A phenylalanine on the face of a helix marks the site studied here on a bacterial YCII-related domain-containing protein. Tryptophan and methionine lie along the same helix, with strands and partly acidic loops nearby. The binder was a 123-residue nanobody, numbered sequentially along its chain rather than by an antibody scheme. All structures and effects on binding were computed, and none was measured.

The target sequence was: MQFMLQYYYDPTTQPAEDSPEAACEFQEWMARAKAMAEAGVSVAGAPLLPPETATTIRKTRGSFTTTDGPFAETKEVLGGFDLIEVADLDAALEWARNVPGDSGTVEVRPVMNLDDLG

The starting nanobody was: QVQLVESGGGLVQAGGSLRLSCAASGSTFNSYITGWYRQAPGKERELVAAIFRGGIIVYADSVKGRFTISRDNAKNTVYLQMNSLKPEDTAVYYCNFQPRPRVFGSGLGAGYWGKGTPVTVSS

In silico complex, binder last:
């Protein structure tokens, strides 16, 4: 079964960029990424650039508006994602609980099985 | 557009040394994390060493004491001095420049990647 793991963070509670805590967290993310790939569960994943680099297109009745930034301003912002292939939701939640850092949010969402559509 | 070019790889005997270089063009002056990664045949790419903008350095446990990362900001170049090389160090070595202090997800380093320089350590 495939699951989307979406990683959110609060920009106001991050460790200082030049701190030992930030360096340790970076190493933990790299180790986790390697562990997921070695377990054969990694389908796709990437860290995202900051939300101010986003561009939002809104289509309404065939007309488009374009705005800089994410479609909504939120306290927690999307920082990255993983698409994983695991046996079930419990396996996906195990990977979700194993994220680095002291705080943050992981949304785990099952991916629709396209074979059922076709 | 940022371009990264690695050099300095090659064939070396166990116990030998190599010095890798990664030269960057473009706006790499603002890189938050600059690092070296490696990928052995049939294995996943792994972190070897990284240097943060403020000077904090991290190493993989397998290379501590043998490898030294350094950076020349005036030349936009990062180096990896590899001493006491072992056959298990055989891999393609990649440099990476990251424009952010934080990385979330399974992707091994967002930002700009070089094409890699092969290193072979014979026994």

At the outset, the nanobody's Ile33 (CDR1), Leu47 (framework), Phe52 (CDR2) and Val103 (CDR3) gathered around the target's Phe26, while the rest of CDR3 reached toward the neighboring strands and loops. Each trial introduced substitutions into the running best, initially this design, and was judged against it.

Trial 1 combined Ser106→Lys and Leu108→Thr in CDR3 and was predicted to weaken binding greatly. Ser106 had rested on the target's Ala33 and hydrogen-bonded to its Asp82 through both backbone and side chain, while Leu108 had covered its Met30. The variant could not be placed reliably, so its contacts were unknown. Lysine may have been too long for the serine's space, or threonine too short to cover the methionine.

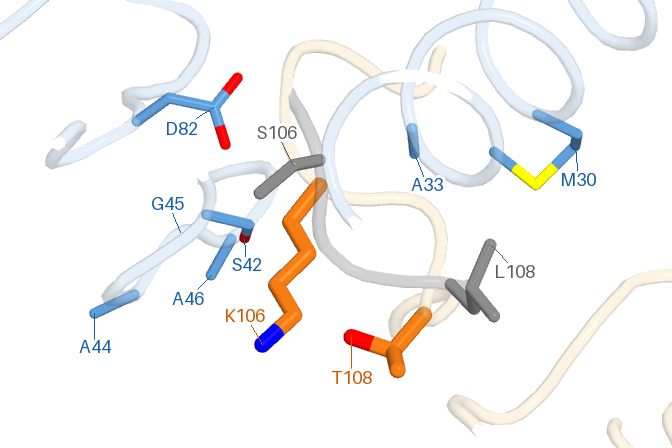
Ser106→Lys and Leu108→Thr near the target's Met30, Ala33 and Asp82, with old side chains in gray, new ones in orange and target residues in blue. Dashes in these pictures mark polar contacts in a single prediction; only those that persist from model to model count as bonds in the text.

With Phe52→Tyr in CDR2 and Pro99→Ser in CDR3, computed binding went down sharply in trial 2. Phe52 had lain against the target's Ala22, Ala23 and Phe26, whereas Pro99 had made no lasting contact. Again no dependable binding mode emerged. A hydroxyl could be costly on that nonpolar patch, but removing the proline could equally have loosened CDR3.

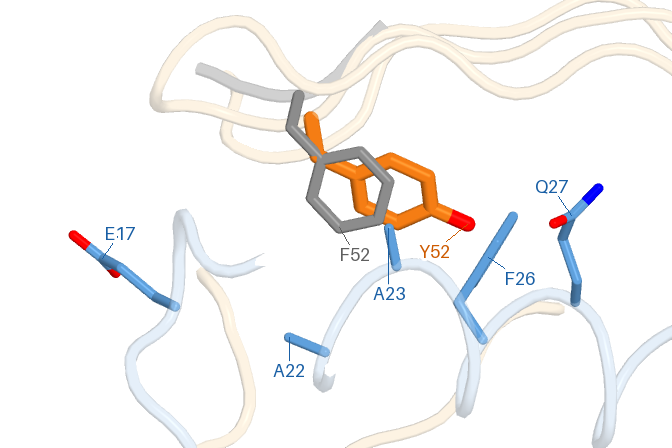
Phe52→Tyr, with the variant superposed on the earlier pose, beside the target's Ala22, Ala23 and Phe26.

The CDR3 substitutions of trial 3, Arg102→His and Val103→Asn, were predicted to be tolerated, with no clear gain, and were not kept. Arg102 had formed a hydrogen bond with the target's Gln14 and a salt bridge with its Glu25; histidine instead settled against Phe26, Trp29, Met30 and Pro47. Asn103 gave up the valine's packing on the target's Phe26 and Pro47 but retained the backbone hydrogen bond to Trp29. The histidine may have compensated by covering the vacated surface.

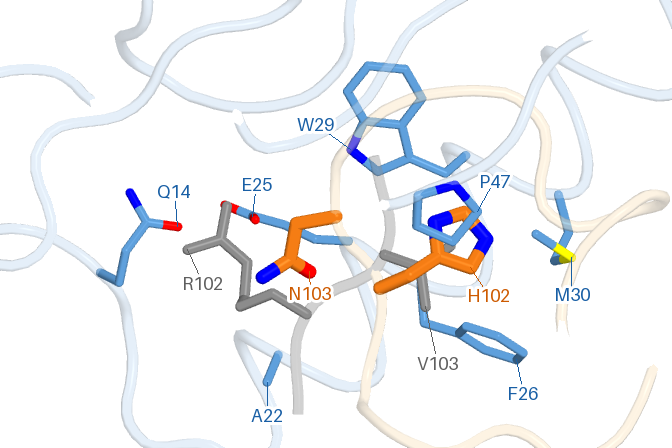
Arg102→His and Val103→Asn among the target's Gln14, Glu25, Phe26, Trp29 and Pro47.

Trial 4 paired Thr28→Ile in CDR1 with Val103→Gly and was predicted to impair binding. Neither residue at binder position 28 engaged the target. Gly103 lost the valine's packing and its backbone bond to the target's Trp29, only grazing Tyr9, Pro47 and Gly79. The binder's Arg100, Pro101 and Phe104 also lost contacts, although Arg100 found the target's Glu17. Unlike asparagine, the flexible glycine may have failed to hold the loop in register.

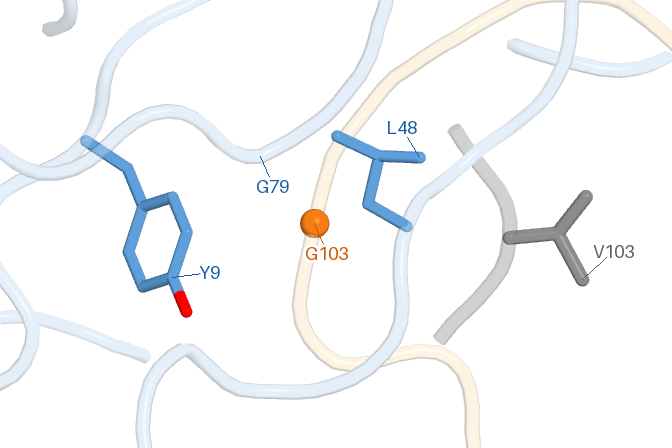
Val103→Gly, with the earlier binder superposed on the new pose, near the target's Tyr9, Leu48 and Gly79.

In trial 5, Ser31→Ile in CDR1 and Phe104→Tyr in CDR3 were predicted to strengthen binding. Binder position 31 stayed clear of the interface. Tyr104 preserved the ring's packing on the target's Tyr9, Trp29 and Gly79 and added a hydrogen bond to Gln14, while the binder's Arg102 gained one to the backbone of Pro15. A hydroxyl with a polar partner at the edge of an aromatic pocket offered the likelier explanation, though it was not tested alone. Both substitutions entered the running best.

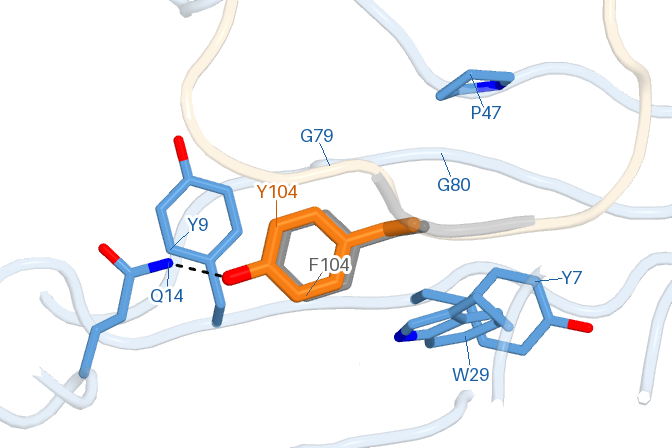
Phe104→Tyr beside the target's Tyr9, Gln14, Trp29 and Gly79.

Arg102→Lys and Ser106→Arg followed in trial 6, and computed binding went down. Lys102 kept the bond to the target's Pro15 backbone but not the arginine's packing on Gln14, Pro15 and Glu17. Arg106 lay against the target's Ala44 and Gly45, without the serine's hydrogen bonds to Ala46 and Asp82. Despite its positive charge, it formed no salt bridge with the aspartate, which suggested that fit mattered more here than charge.

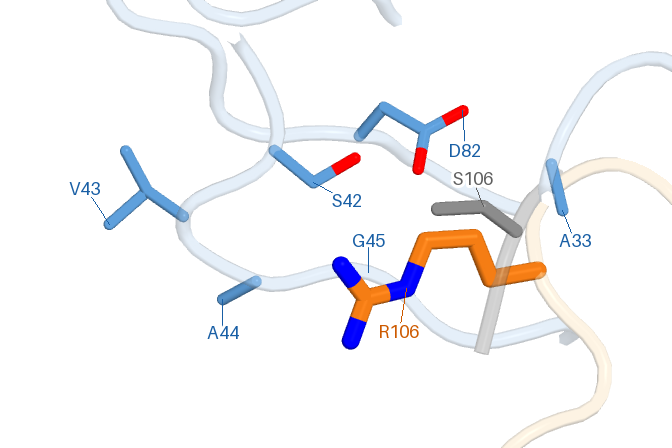
Ser106→Arg near the target's Ala33, Ala44, Gly45 and Asp82.

Trial 7, with Tyr32→Phe in CDR1 and Gly107→Thr in CDR3, left computed binding essentially unchanged. Phe32 sat more closely on the target's Glu17 than tyrosine had, and Thr107 reached its Met30, where glycine had only skimmed the surrounding surface. The binder's Ser106, however, lost its side-chain bond to the target's Asp82. Gains and losses may have cancelled, and the running best stood.

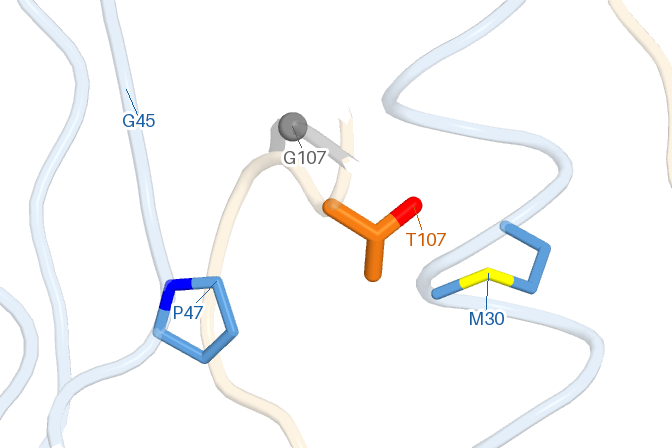
Gly107→Thr near the target's Met30, Gly45 and Pro47.

Pro99→Ile and Arg102→Ala, in trial 8, were predicted to be severely damaging. Ile99 packed on the target's Leu49, which proline had hardly reached, but Ala102 surrendered all the arginine's contacts with Gln14, Pro15 and Glu17. Unlike histidine earlier, alanine found no alternative surface, probably because it was too short. A stiffening role for the lost proline could not be excluded.

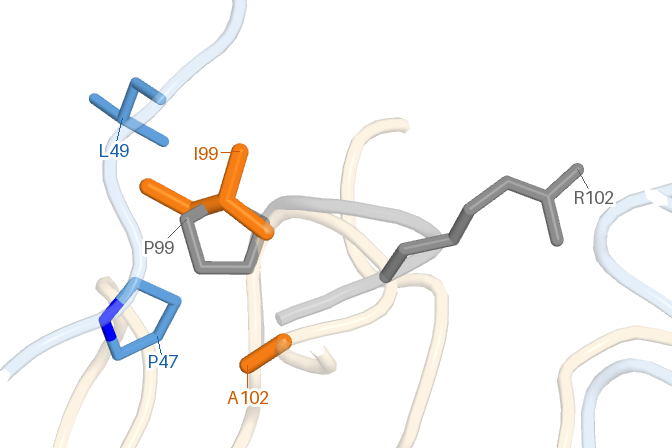
Arg102→Ala and Pro99→Ile, with the earlier binder superposed on the new pose, near the target's Pro47 and Leu49.

Trial 9 introduced Phe52→Glu and Arg100→Asn, which were predicted to diminish binding drastically. Phe52 had covered the target's Ala23 and Phe26, and Arg100 had stretched along the segment from Pro47 to Pro50, hydrogen-bonding to the Leu48 backbone. The variant's position on the target was uncertain. A carboxylate would be poorly suited to the nonpolar helix face, and asparagine lacks arginine's reach, so either could have been responsible.

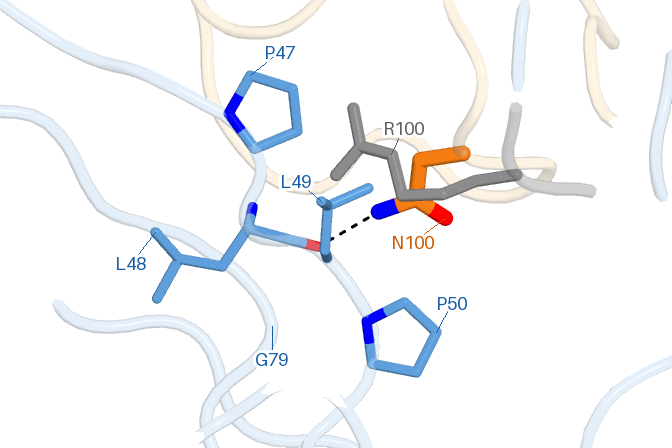
Arg100→Asn beside the target's Pro47, Leu48, Leu49 and Pro50.

Computed binding went up in trial 10, which placed Gln98→Leu and Ala110→Val in CDR3. Glutamine had made no persistent contact, whereas Leu98 joined the cluster around the target's Phe26. Val110 lay on the target's Pro47, as alanine had, and the binder's Val103 gained packing on Trp29. Both new side chains plausibly buried more hydrophobic surface, though their shares could not be separated. The pair was carried forward.

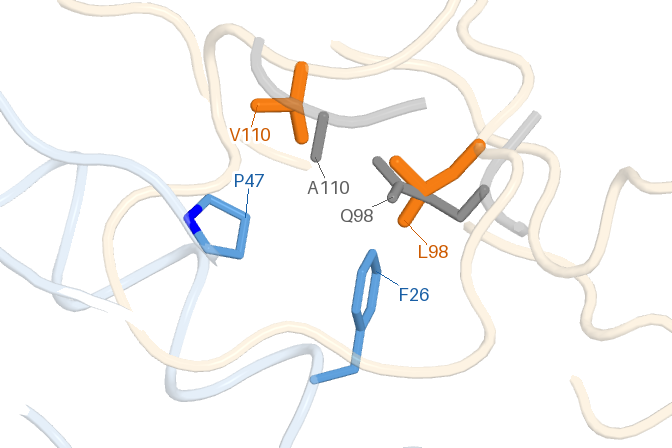
Ala110→Val and Gln98→Leu with the target's Phe26 and Pro47.

Tyr32→Arg and Gly107→Pro, tested in trial 11, were predicted to weaken binding. Arg32 turned a glancing contact with the target's Glu17 into a salt bridge, and Pro107 packed on its Met30 and Pro47. Elsewhere, the binder's Leu47, Arg102 and Leu108 lost their respective contacts with the target's Gln27, Glu17 and Lys34. Proline may have constrained the loop unfavorably, but this trial alone could not assign the cost.

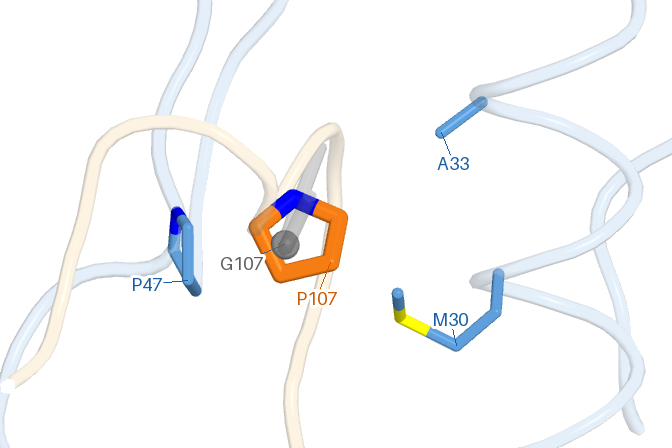
Gly107→Pro among the target's Met30, Ala33 and Pro47.

Trial 12 joined Asn30→Arg in CDR1 to the reversion Tyr104→Phe and was predicted to impair binding. Binder position 30 made no stable contact in either form. Phe104 occupied the same pocket as tyrosine but could not hydrogen-bond to the target's Gln14. The binder's Arg102 returned to the target's Gln14 and Glu25, and Leu98 slipped off Phe26. Mirroring trial 5, this supported a role for the hydroxyl.

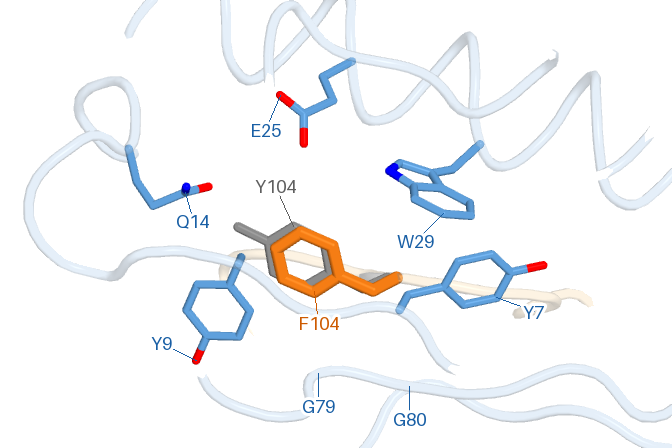
Tyr104→Phe beside the target's Tyr9, Gln14, Glu25 and Trp29.

When Tyr104→Pro and Gly105→Pro were made in trial 13, computed binding went down steeply. Pro104 lay on the target's Phe26 and Trp29, abandoning Tyr9, Gly79 and Gln14. Pro105 packed on the target's Phe26, Met30 and Pro47, whereas glycine had brushed Tyr7, Trp29 and Asp82. Consecutive prolines appeared to redirect the loop toward the helix, and the new packing did not make up for the emptied pocket.

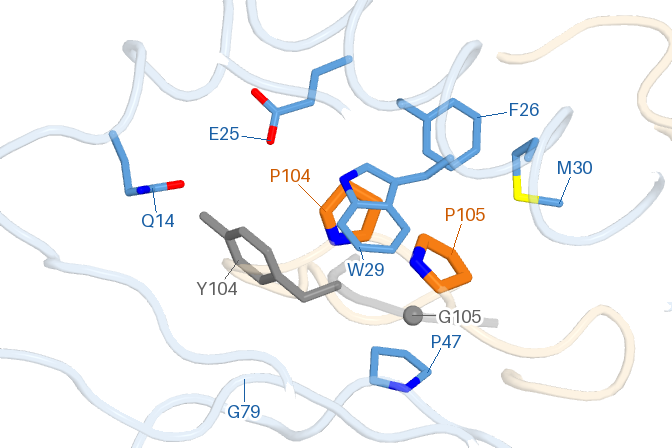
Tyr104→Pro and Gly105→Pro near the target's Gln14, Phe26, Trp29, Met30 and Pro47.

Trial 14 made Ile33→Leu in CDR1 and Ile56→Ala in CDR2, a combination predicted to be highly damaging. Ile33 had pressed on the target's Phe26, and Ile56 had lightly contacted its Asp18, Ser19, Pro20 and Ala23. No trustworthy complex was obtained. These modest contacts did not readily explain so large an effect, although β-branched residues may have helped to shape the binder's surface.

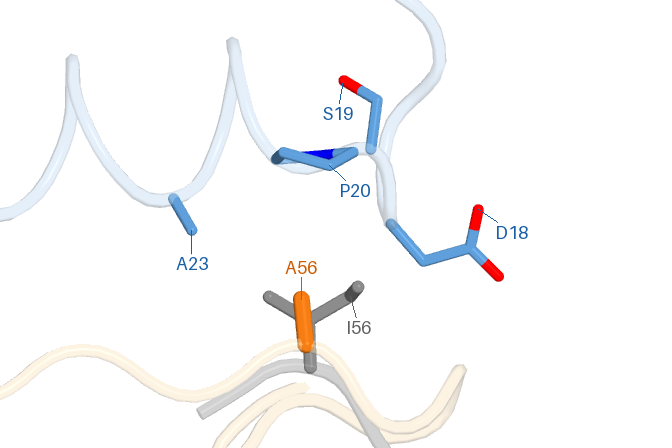
Ile56→Ala near the target's Asp18, Ser19, Pro20 and Ala23.

In trial 15, Ser106→Asn with Gly107→Pro was predicted to diminish binding. Asn106 rested on the target's Ala33, losing the serine's contact with Gly45 and its bond to Asp82. Pro107 again reached the target's Met30, and the binder's Leu47 and Arg102 lost the same contacts as in trial 11. That recurrence pointed to the proline, although every larger residue at position 106 had also accompanied a decline.

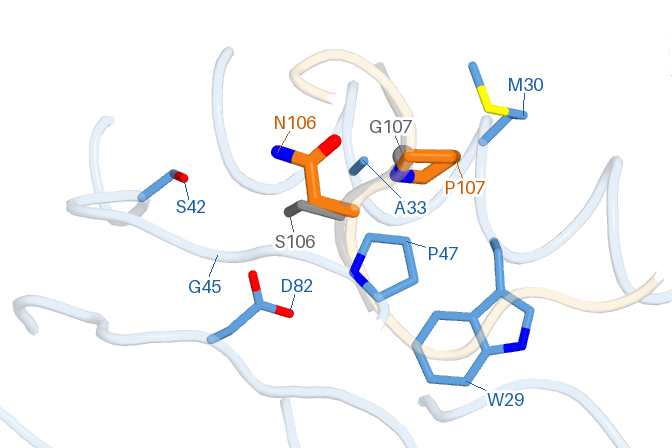
Ser106→Asn and Gly107→Pro near the target's Met30, Ala33, Gly45 and Asp82.

Val103→Ile and Tyr104→His were predicted to be tolerated in trial 16, without displacing the running best. Ile103 reproduced most of the valine's packing and its backbone bond to the target's Trp29. His104 no longer packed on that tryptophan but kept Tyr9, Gly79 and the hydrogen bond to Gln14. A smaller ring thus seemed adequate when it could still engage the glutamine.

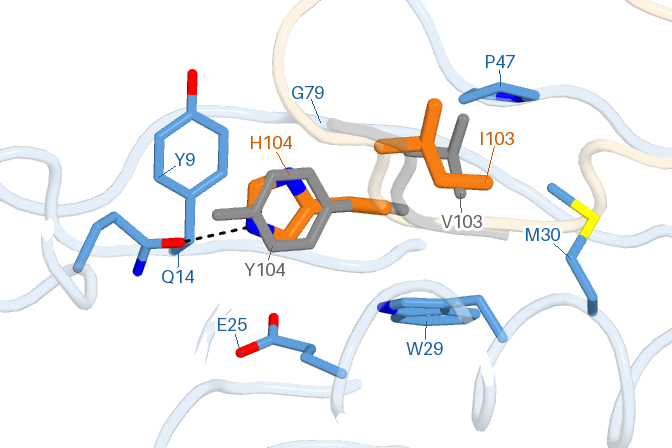
Tyr104→His and Val103→Ile among the target's Tyr9, Gln14, Trp29 and Pro47.

Trial 17 combined Phe29→Ser and Tyr32→Arg in CDR1 and was predicted to boost binding. Binder position 29 remained away from the target, while Arg32 again formed a salt bridge with its Glu17. The binder's Arg102 lost contact with that glutamate, and Arg100 lost its bond to the target's Leu48 backbone. Charge pairing was the most visible explanation, and it further implicated the proline in trial 11, though Ser29 may have contributed indirectly. Both substitutions were retained.

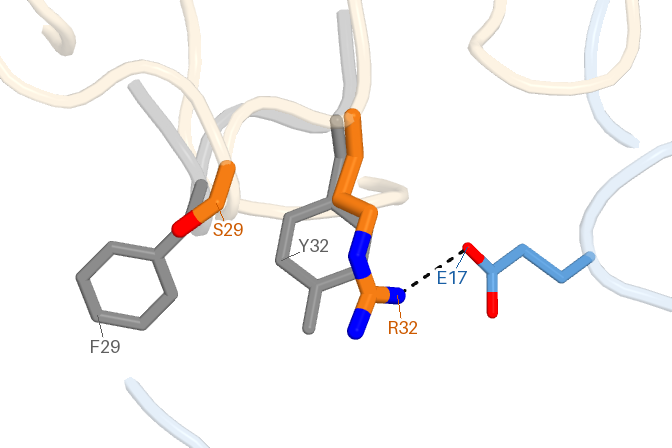
Tyr32→Arg and Phe29→Ser, shown with the target's Glu17.

This variant was the best overall, carrying Phe29→Ser, Ser31→Ile, Tyr32→Arg, Gln98→Leu, Phe104→Tyr and Ala110→Val. Its interface was modelled with confidence, and its predicted binding was much stronger than that of the starting nanobody.

Its sequence was: QVQLVESGGGLVQAGGSLRLSCAASGSTSNIRITGWYRQAPGKERELVAAIFRGGIIVYADSVKGRFTISRDNAKNTVYLQMNSLKPEDTAVYYCNFLPRPRVYGSGLGVGYWGKGTPVTVSS

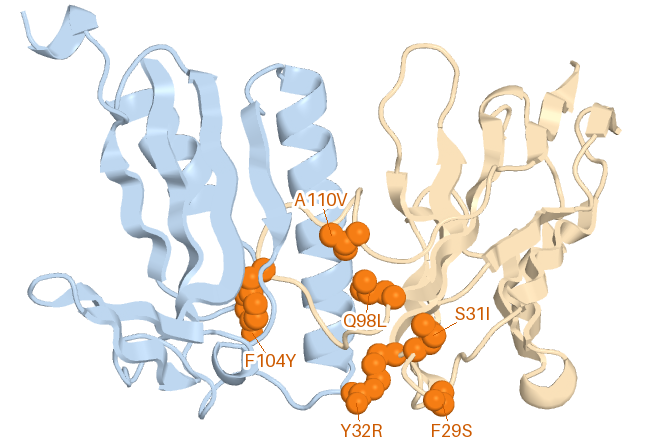
The final complex, with the target in pale blue, the binder in pale orange and side chains differing from the start as orange spheres.

Taken together, the predictions favored a hydrophobic center with well-matched polar groups at its rim. The target's Phe26 was best surrounded by the binder's Ile33, Leu47, Phe52, Leu98 and Val103, with Val110 on the target's Pro47. Binder position 103 also accepted isoleucine, or asparagine beside His102, both of which kept the backbone bond to the target's Trp29. Position 104 suited a ring able to pack on the target's Tyr9 and hydrogen-bond to Gln14, as tyrosine and histidine did. At the rim, the models favored Arg32 opposite the target's Glu17, a small serine at 106 beside its Asp82, and side chains at 100 and 102 large enough to reach the target.

Since substitutions were always paired, the features to avoid were likewise inferred: polar replacements for the binder's Phe52, loss of Pro99, glycine at 103, alanine at 102, larger residues at 106, and joint alteration of Ile33 and Ile56. Prolines at 104, 105 or 107 also appeared only in designs with weaker predicted binding, even though each made new contacts with the target.